# Replacements in an antibody Fv against a bacterial ferredoxin

The target was the ferredoxin component of the naphthalene 1,2-dioxygenase/salicylate 5-hydroxylase systems of Ralstonia sp.

Target sequence: MTQNWIDAACLDDIPEGDVVGVKVNGKEIALYEVEGEIYATDNLCTHGAARMSDGFLEGREIECPLHQGRFDVCTGKALCTPLTKDIKTYPVKIENMRVMLKME

The binder was an antibody Fv with a heavy chain (HC) and a light chain (LC).

Starting sequences: VH: EVQLVQSGAEVKKPGSSVKVSCKASGGTFKKYINSWVRQAPGQGLEWMGGIYPLFGITNYAQKFQGRVTITADESTSTAYMELSSLRSEDTAVYYCARIERYPKKDSISWGQGTLVTVSS VL: NFMLTQPHSVSESPGKTVTISCTRSSGDIGGNYVYWYQQRPGSAPTTVIYRNDKRPSGVPDRFSGSIDSSSNSASLTISGLKTEDEADYYCQSLDSDLLQEVFGGGTKLTVL

The predicted pose of the binder on its target:
Amino acid sequence: MTQNWIDAACLDDIPEGDVVGVKVNGKEIALYEVEGEIYATDNLCTHGAARMSDGFLEGREIECPLHQGRFDVCTGKALCTPLTKDIKTYPVKIENMRVMLKME
Amino acid sequence: EVQLVQSGAEVKKPGSSVKVSCKASGGTFKKYINSWVRQAPGQGLEWMGGIYPLFGITNYAQKFQGRVTITADESTSTAYMELSSLRSEDTAVYYCARIERYPKKDSISWGQGTLVTVSS
Amino acid sequence: NFMLTQPHSVSESPGKTVTISCTRSSGDIGGNYVYWYQQRPGSAPTTVIYRNDKRPSGVPDRFSGSIDSSSNSASLTISGLKTEDEADYYCQSLDSDLLQEVFGGGTKLTVL
């Protein structure tokens, strides 16, 4: 595996209880703050061009603003049919106030 | 609280086109969907298509693919539906609907309807 | 594409309760929100239920919506029926794979 820890954002740029989109190595990533923890998924919804960062975060569930599909941001699991795929998640760690992602 | 006002009734000949407008007031340019739904005399509601301006997406019901064009003009807060190659079975009331998506709720508004009569 | 099937008509007496079903032919009914619209003769539809079970402001609490996973259906329940409830009722949901709205065929409610 060639996956590395990559700097994604300043921790202070992640709004409390909310989602923000960032670009990391040309890939769009959504970063979520849930009760003090940071989680990461792909930012593009599995059923279209919508961005999860434009969606609605309620607790640990993100609702796609286009398809009404919901995902658990911690696991990437699709929480309702008709979502046919889970959304990809990325391991996160915080280092020197930087949000680090493990990705290729 | 979005109000939708549609253009007036039209009488059309077979083979022609009609373009119906739907002007929104009281709304904001945010996460919303504009849908077009028609109802032939004595029949149920039939979805024709919709536009999602935030995402740049327009979708049409398969039945109308190739005959319907839905557009939105953000500067005038007006959506349009154009149906071409009209036939007598296209005689219907055409409704626009607007769904504004908010956290924890939707706000749904319906236009008053536009009667389109297709006759020779 | 899935279909939403409603009974063609239902009737019930004033003061009683009626339930109008909306059965989804494929995929889970709970996968997309179900909306309910009321249409009186000669009028545009109005929304009586959104997001499965929520009422817009101004809709009486005798209108309620529900989802039943076991029958793969949604229901609109109107208690304490009034003559003004006589109307056509449509359910609607989203086909997320195609981004297409699906309407039920409609149910004529008669209040006898």

The site combined strand residues, including Phe56, Glu63, Gln68 and Arg70, with helical Asp54 and loops around His47, Leu66 and Pro82. Initially, HC Tyr52, HC Phe55 and HC Ile57 gathered around Leu66, HC Arg101 formed a salt bridge with Glu63, and the LC covered His67 and its neighbours.

Binder residues carry HC or LC throughout, and unprefixed residues belong to the target. Numbering is sequential along each chain and follows no antibody scheme. All structures and binding outcomes were computed, and none was measured.

## HC P103F

With HC P103F, the predicted interface was far better than that of the starting design. In CDR-H3, HC Pro103 had touched only Phe56, whereas phenylalanine also lay against Glu58, Glu61, Glu63 and Arg70. The larger ring probably helped by covering the carbon stretches of these charged side chains. The pose shifted, and HC Arg101 exchanged its salt bridge for hydrogen bonds to the Pro65 and Leu66 backbones. This replacement was carried forward.

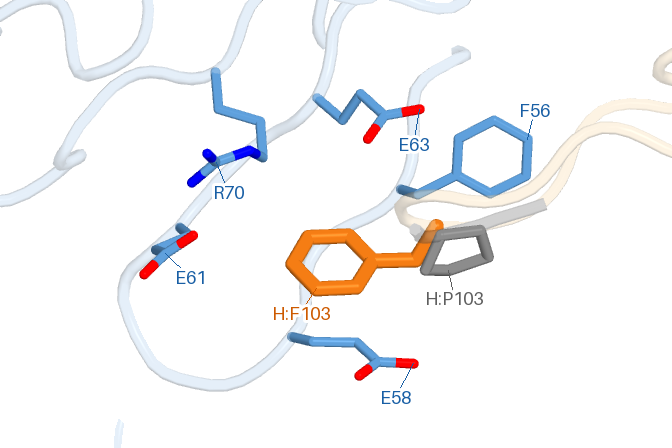
HC P103F near Phe56, Glu58, Glu61, Glu63 and Arg70, with the old binder laid onto the new pose, the old side chain gray, the new one orange and target residues blue. Dashes in these pictures mark polar contacts in a single prediction; the description keeps to bonds found in a majority of the models.

## HC K104N

Modelling placed HC K104N level with the best design so far, and it was not kept. HC Lys104 had formed a salt bridge with Glu61 but also lay against positively charged Arg70. Asparagine retained only the main-chain hydrogen bond to Glu63, so losing an attraction and a repulsion may have balanced out.

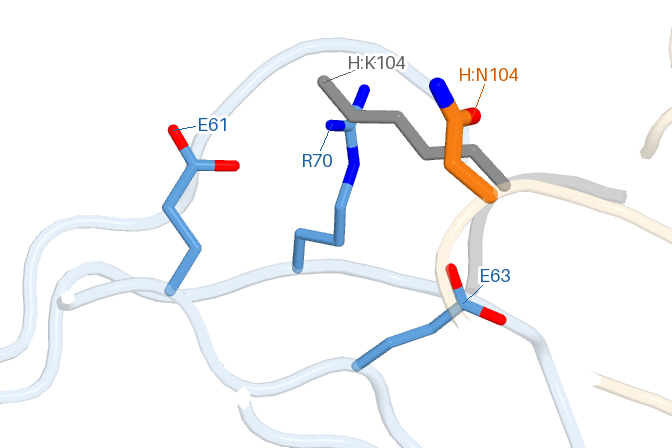
HC K104N beside Glu61, Glu63 and Arg70.

## HC K31L and LC N32F/D97Q

Predicted binding with HC K31L and LC N32F/D97Q worsened greatly. In CDR-H1, HC Lys31 had hydrogen-bonded to the Asp54 and Gly55 backbones, which the leucine side chain, resting on Phe56 and Pro65, could not do. LC Phe32 only grazed Pro82, while LC Gln97 gained a bond to the His47 backbone. The loss could not be assigned to one replacement.

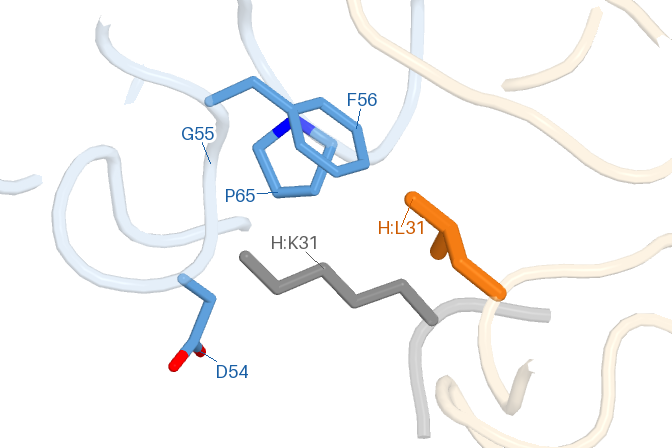
HC K31L with Asp54, Gly55, Phe56 and Pro65.

## HC D106Q

HC D106Q severely undermined the modelled interaction. HC Asp106 in CDR-H3 had hydrogen-bonded to Gln68, whereas the longer, neutral glutamine lay against Phe56. The pose shifted, costing bonds to the Gly55 and Leu66 backbones as well. The short carboxylate probably helped hold the loop in register.

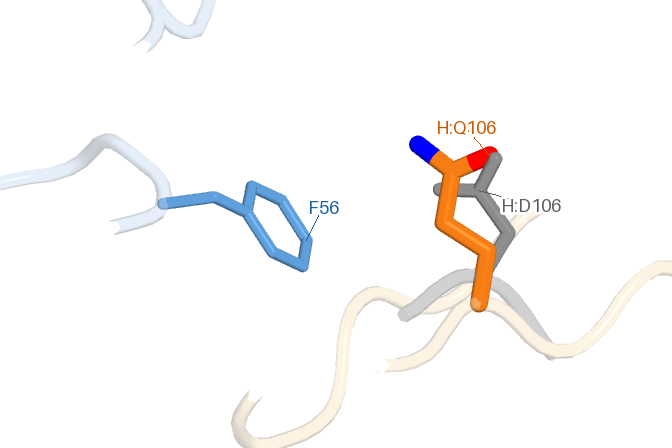
HC D106Q near Phe56, with the old binder laid onto the new pose.

## HC Y102L

HC Y102L was expected to leave the strength of the complex about unchanged, and was not kept. Both tyrosine and leucine merely brushed Phe56 and Glu63, suggesting that this CDR-H3 ring contributed little directly.

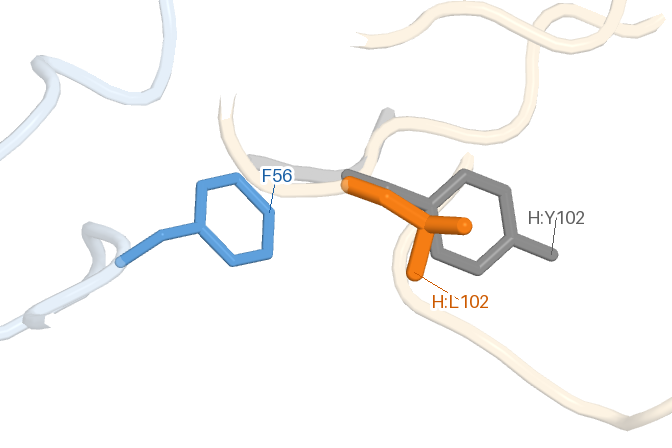
HC Y102L beside Phe56.

## HC K30R and LC G31V

With HC K30R and LC G31V, the predicted interface roughly equalled that of the best design so far, which stayed in place. Neither residue at HC position 30 made steady contact, and LC Val31 only skimmed His47, His67, Pro82 and Leu83. LC Tyr33 gained contacts with Thr81 and Pro82, perhaps offsetting the hydrogen bonds lost by HC Lys31.

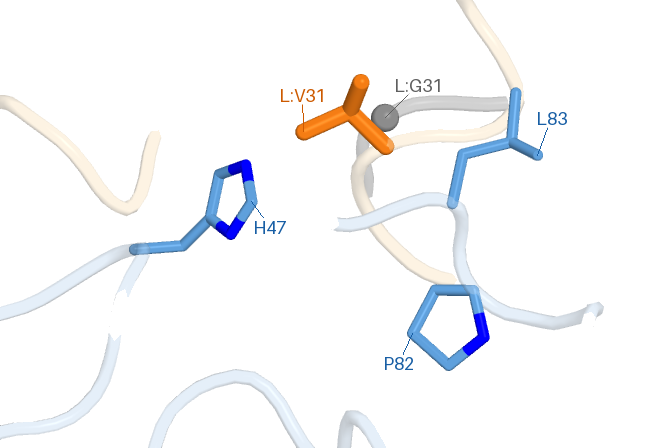
LC G31V near His47, Pro82 and Leu83.

## HC F103R and LC G30D/D97E

Modelling placed HC F103R with LC G30D/D97E below the best design so far. In a shifted pose, HC Arg103 bonded to the Gly17 backbone, and the broad packing of the phenylalanine was gone. LC Asp30 hardly reached Arg70 and Cys80, and LC Glu97 had no lasting contact. Losing the ring was a plausible cause, though it was not isolated.

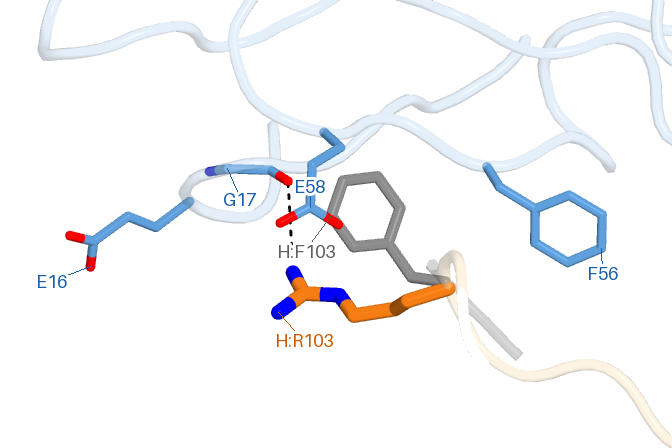
HC F103R with Glu16, Gly17, Phe56 and Glu58, the old binder laid onto the new pose.

## HC F55L/K104G

Predicted binding with HC F55L/K104G held steady, and the pair was not adopted. In CDR-H2, HC Phe55 had covered Ala50, Pro65 and Leu66, while leucine lay against Asp54. HC Gly104 preserved the bond to Glu63, which required only a main chain.

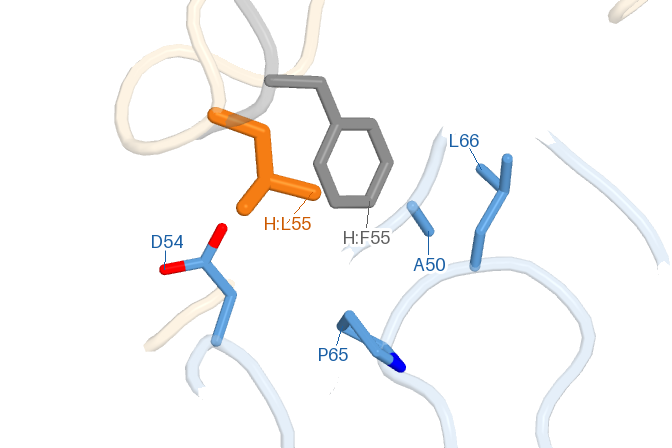
HC F55L among Ala50, Asp54, Pro65 and Leu66.

## HC K31W/K104N and LC L94I

Together, HC K31W/K104N and LC L94I severely undermined the predicted interaction. No reliable pose emerged, so contacts could not explain the result. HC K104N had been neutral alone, which cast suspicion on the bulky tryptophan replacing a hydrogen-bonding lysine, the isoleucine in CDR-L3, or the combination.

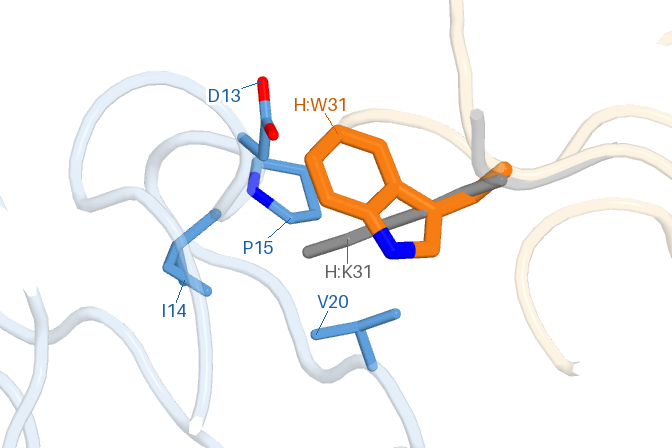
HC K31W with Asp13, Ile14, Pro15 and Val20, the old binder laid onto the new pose.

## HC L54R

HC L54R was expected to weaken the complex. HC Leu54 in CDR-H2 had rested against target Asp54, and arginine formed a salt bridge with it. However, HC Phe55 lost contact with Ala50, and LC Leu99 with Leu66. The new charge pair may not have repaid the lost packing and the cost of shedding water.

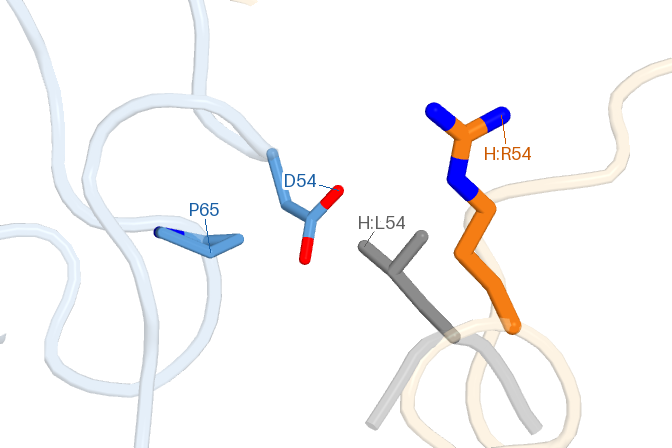
HC L54R beside Asp54 and Pro65.

## HC K31T/R101W/Y102A

With HC K31T/R101W/Y102A, the predicted interface was far worse than that of the best design so far. HC Trp101 still touched Phe56 but lacked the arginine's bonds to the Pro65 and Leu66 backbones. HC Thr31 lacked the lysine's bonds, and HC Ala102 made no steady contact. The pose shifted, drawing HC Phe103 off Phe56, Glu58 and Glu61, so several losses probably contributed.

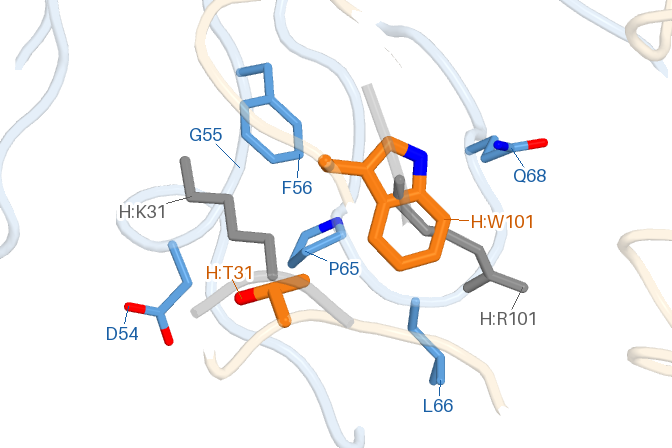
HC K31T/R101W with Asp54, Gly55, Phe56, Pro65, Leu66 and Gln68.

## HC F55L/Y102G

Modelling placed HC F55L/Y102G slightly above the best design so far, and both replacements were carried forward. HC Leu55 again met Asp54 in place of Ala50, Pro65 and Leu66, while HC Gly102, like the tyrosine, only grazed Phe56 and Glu63. These contacts did not explain the small gain.

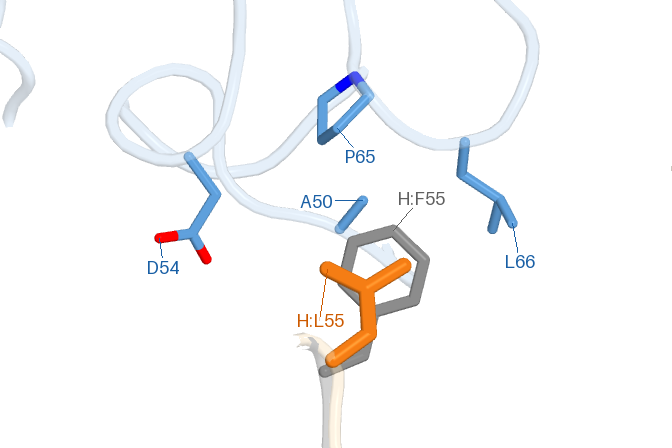
HC F55L with Ala50, Asp54, Pro65 and Leu66.

## HC K104G and LC G30R/Y33F

Predicted binding with HC K104G and LC G30R/Y33F improved, and all three were carried forward. In CDR-L1, LC Gly30 had scarcely reached Leu83, whereas arginine packed against it and the two backbones formed a hydrogen bond. LC Phe33 stayed on Gln68 and traded Leu83 for Thr81 and Pro82. HC Gly104 removed a positive charge near Arg70, although LC Arg51 now approached that residue. A closer fit to the Thr81–Leu83 loop may have helped, but no replacement was tested alone.

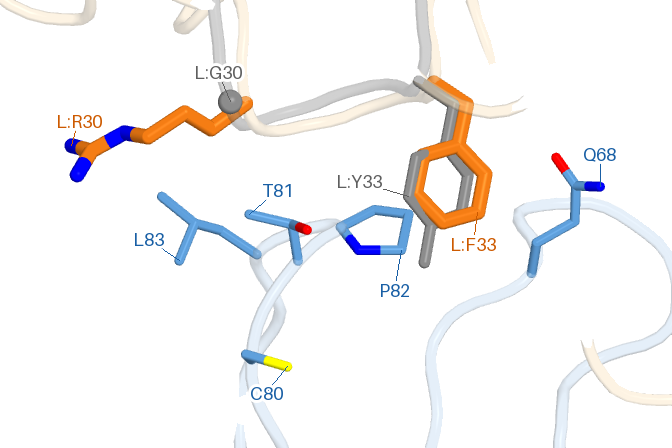
LC G30R/Y33F with Gln68, Cys80, Thr81, Pro82 and Leu83.

## LC L99E

LC L99E left the modelled interaction about as strong, and was not kept. In CDR-L3, leucine had packed against Ala49 and Leu66, while glutamate hydrogen-bonded to His67. The polar contact apparently made up for the hydrophobic ones.

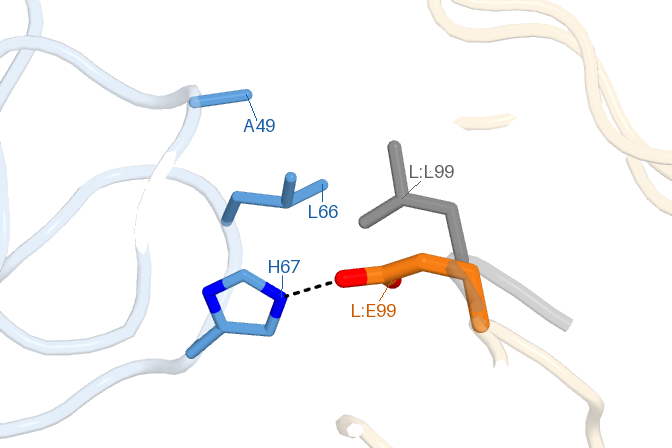
LC L99E near Ala49, Leu66 and His67.

## HC K31Y and LC F33Y/E101D

HC K31Y with LC F33Y/E101D was expected to make little difference to the complex, and was set aside. HC Tyr31 retained packing on Asp54 and Phe56 without the lysine's hydrogen bonds. LC Tyr33 added a bond to the Thr81 backbone, possibly compensating, and LC position 101 remained without steady contact.

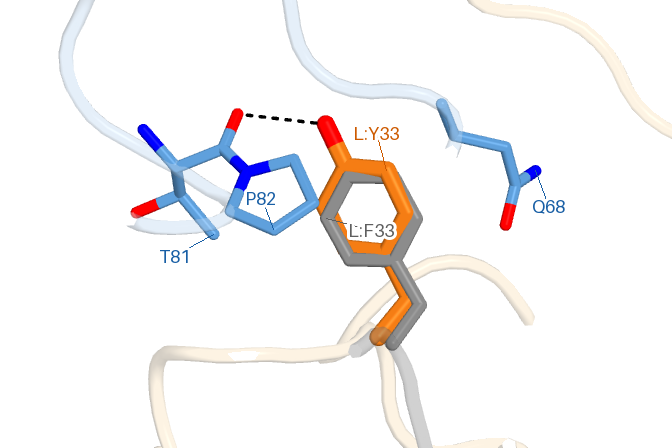
LC F33Y beside Gln68, Thr81 and Pro82.

## LC S96Q

With LC S96Q, the predicted interface about matched that of the best design so far, so serine stayed. Both residues rested against His47 from CDR-L3, and the longer side chain found no additional partner.

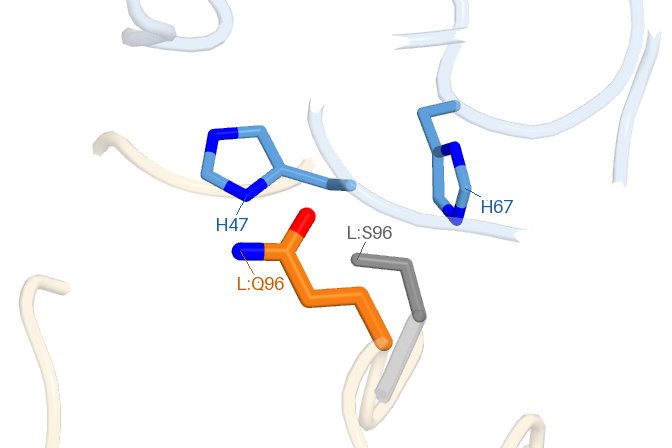
LC S96Q near His47 and His67.

## HC K30R/K31I

Modelling placed HC K30R/K31I level with the best design so far, and the pair was not kept. HC Ile31 retained only the contact with Phe56, but HC Arg30 took over the bonds to the Asp54 and Gly55 backbones. A neighbouring donor thus seemed able to stand in for HC Lys31.

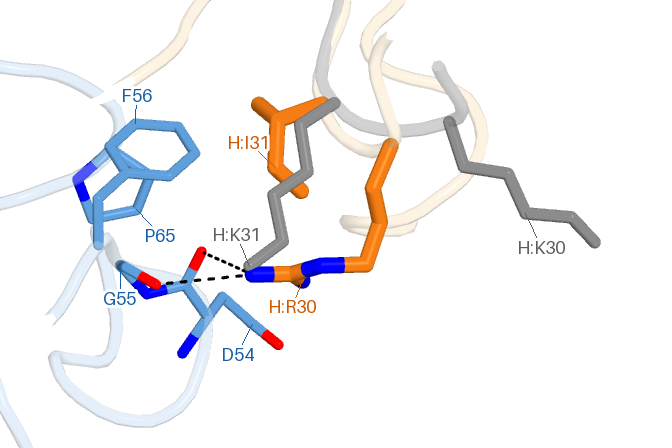
HC K30R/K31I with Asp54, Gly55, Phe56 and Pro65.

## LC R51Y

Predicted binding with LC R51Y held, and arginine was retained. LC Arg51 in CDR-L2 had paired with Glu63 while sitting near the like charge of Arg70. Tyrosine gave up both to pack against and hydrogen-bond with Gln68, apparently an even exchange.

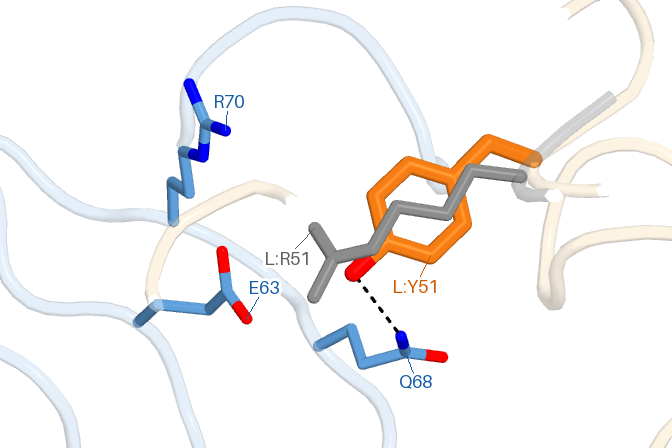
LC R51Y among Glu63, Gln68 and Arg70.

## HC L54T and LC F33Y

HC L54T with LC F33Y left the modelled strength of the interaction essentially undisturbed, and was not adopted. The smaller HC Thr54 lost contact with target Asp54, while LC Tyr33 again bonded to the Thr81 backbone. The effects may have cancelled, or both may have been small.

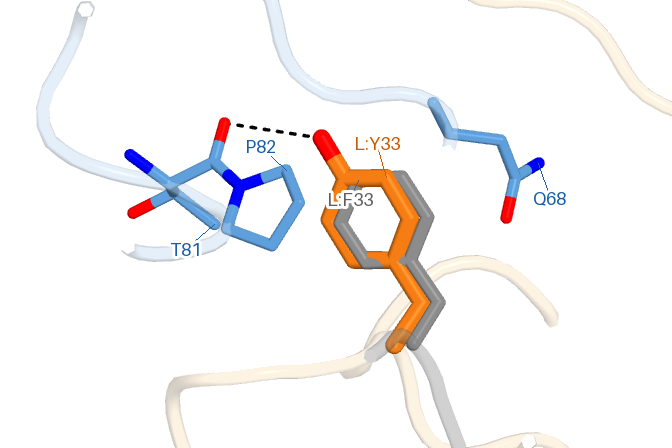
LC F33Y with Gln68, Thr81 and Pro82.

## The final design

The best design overall combined HC F55L/Y102G/P103F/K104G with LC G30R/Y33F. It was predicted to bind far better than the start, with moderate confidence in the modelled interface.

Final sequences: VH: EVQLVQSGAEVKKPGSSVKVSCKASGGTFKKYINSWVRQAPGQGLEWMGGIYPLLGITNYAQKFQGRVTITADESTSTAYMELSSLRSEDTAVYYCARIERGFGKDSISWGQGTLVTVSS VL: NFMLTQPHSVSESPGKTVTISCTRSSGDIRGNFVYWYQQRPGSAPTTVIYRNDKRPSGVPDRFSGSIDSSSNSASLTISGLKTEDEADYYCQSLDSDLLQEVFGGGTKLTVL

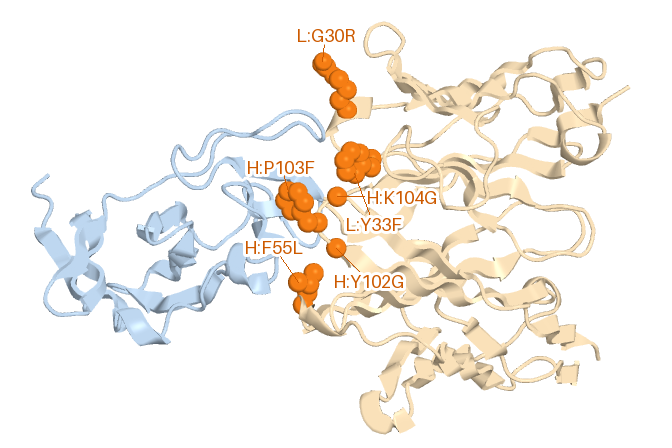
The whole final complex, with the target pale blue, the binder pale orange and side chains that differ from the start as orange spheres.

## What this target wanted from a binder

The predictions most clearly favored two features of CDR-H3: phenylalanine at HC position 103, covering Phe56 and its charged neighbours, and aspartate at HC position 106, bonded to Gln68. Each was supported by a single replacement with a large effect. HC Arg101 supplied bonds to the Pro65 and Leu66 backbones, although its importance was never isolated.

Around this core, the favored design placed HC Tyr52, HC Leu55, LC Leu94 and LC Leu99 against Leu66, and LC Arg30 against Leu83. Either phenylalanine or tyrosine suited LC position 33, and glycine sufficed at HC positions 102 and 104. HC Lys31 bonded to the Asp54 and Gly55 backbones, but could be replaced in some variants that gained hydrogen bonds elsewhere.

The predictions argued against glutamine at HC position 106, arginine at HC position 54, and combinations that removed HC Phe103 or HC Arg101. A new salt bridge or hydrogen bond did not guarantee better predicted binding, particularly when existing packing was lost.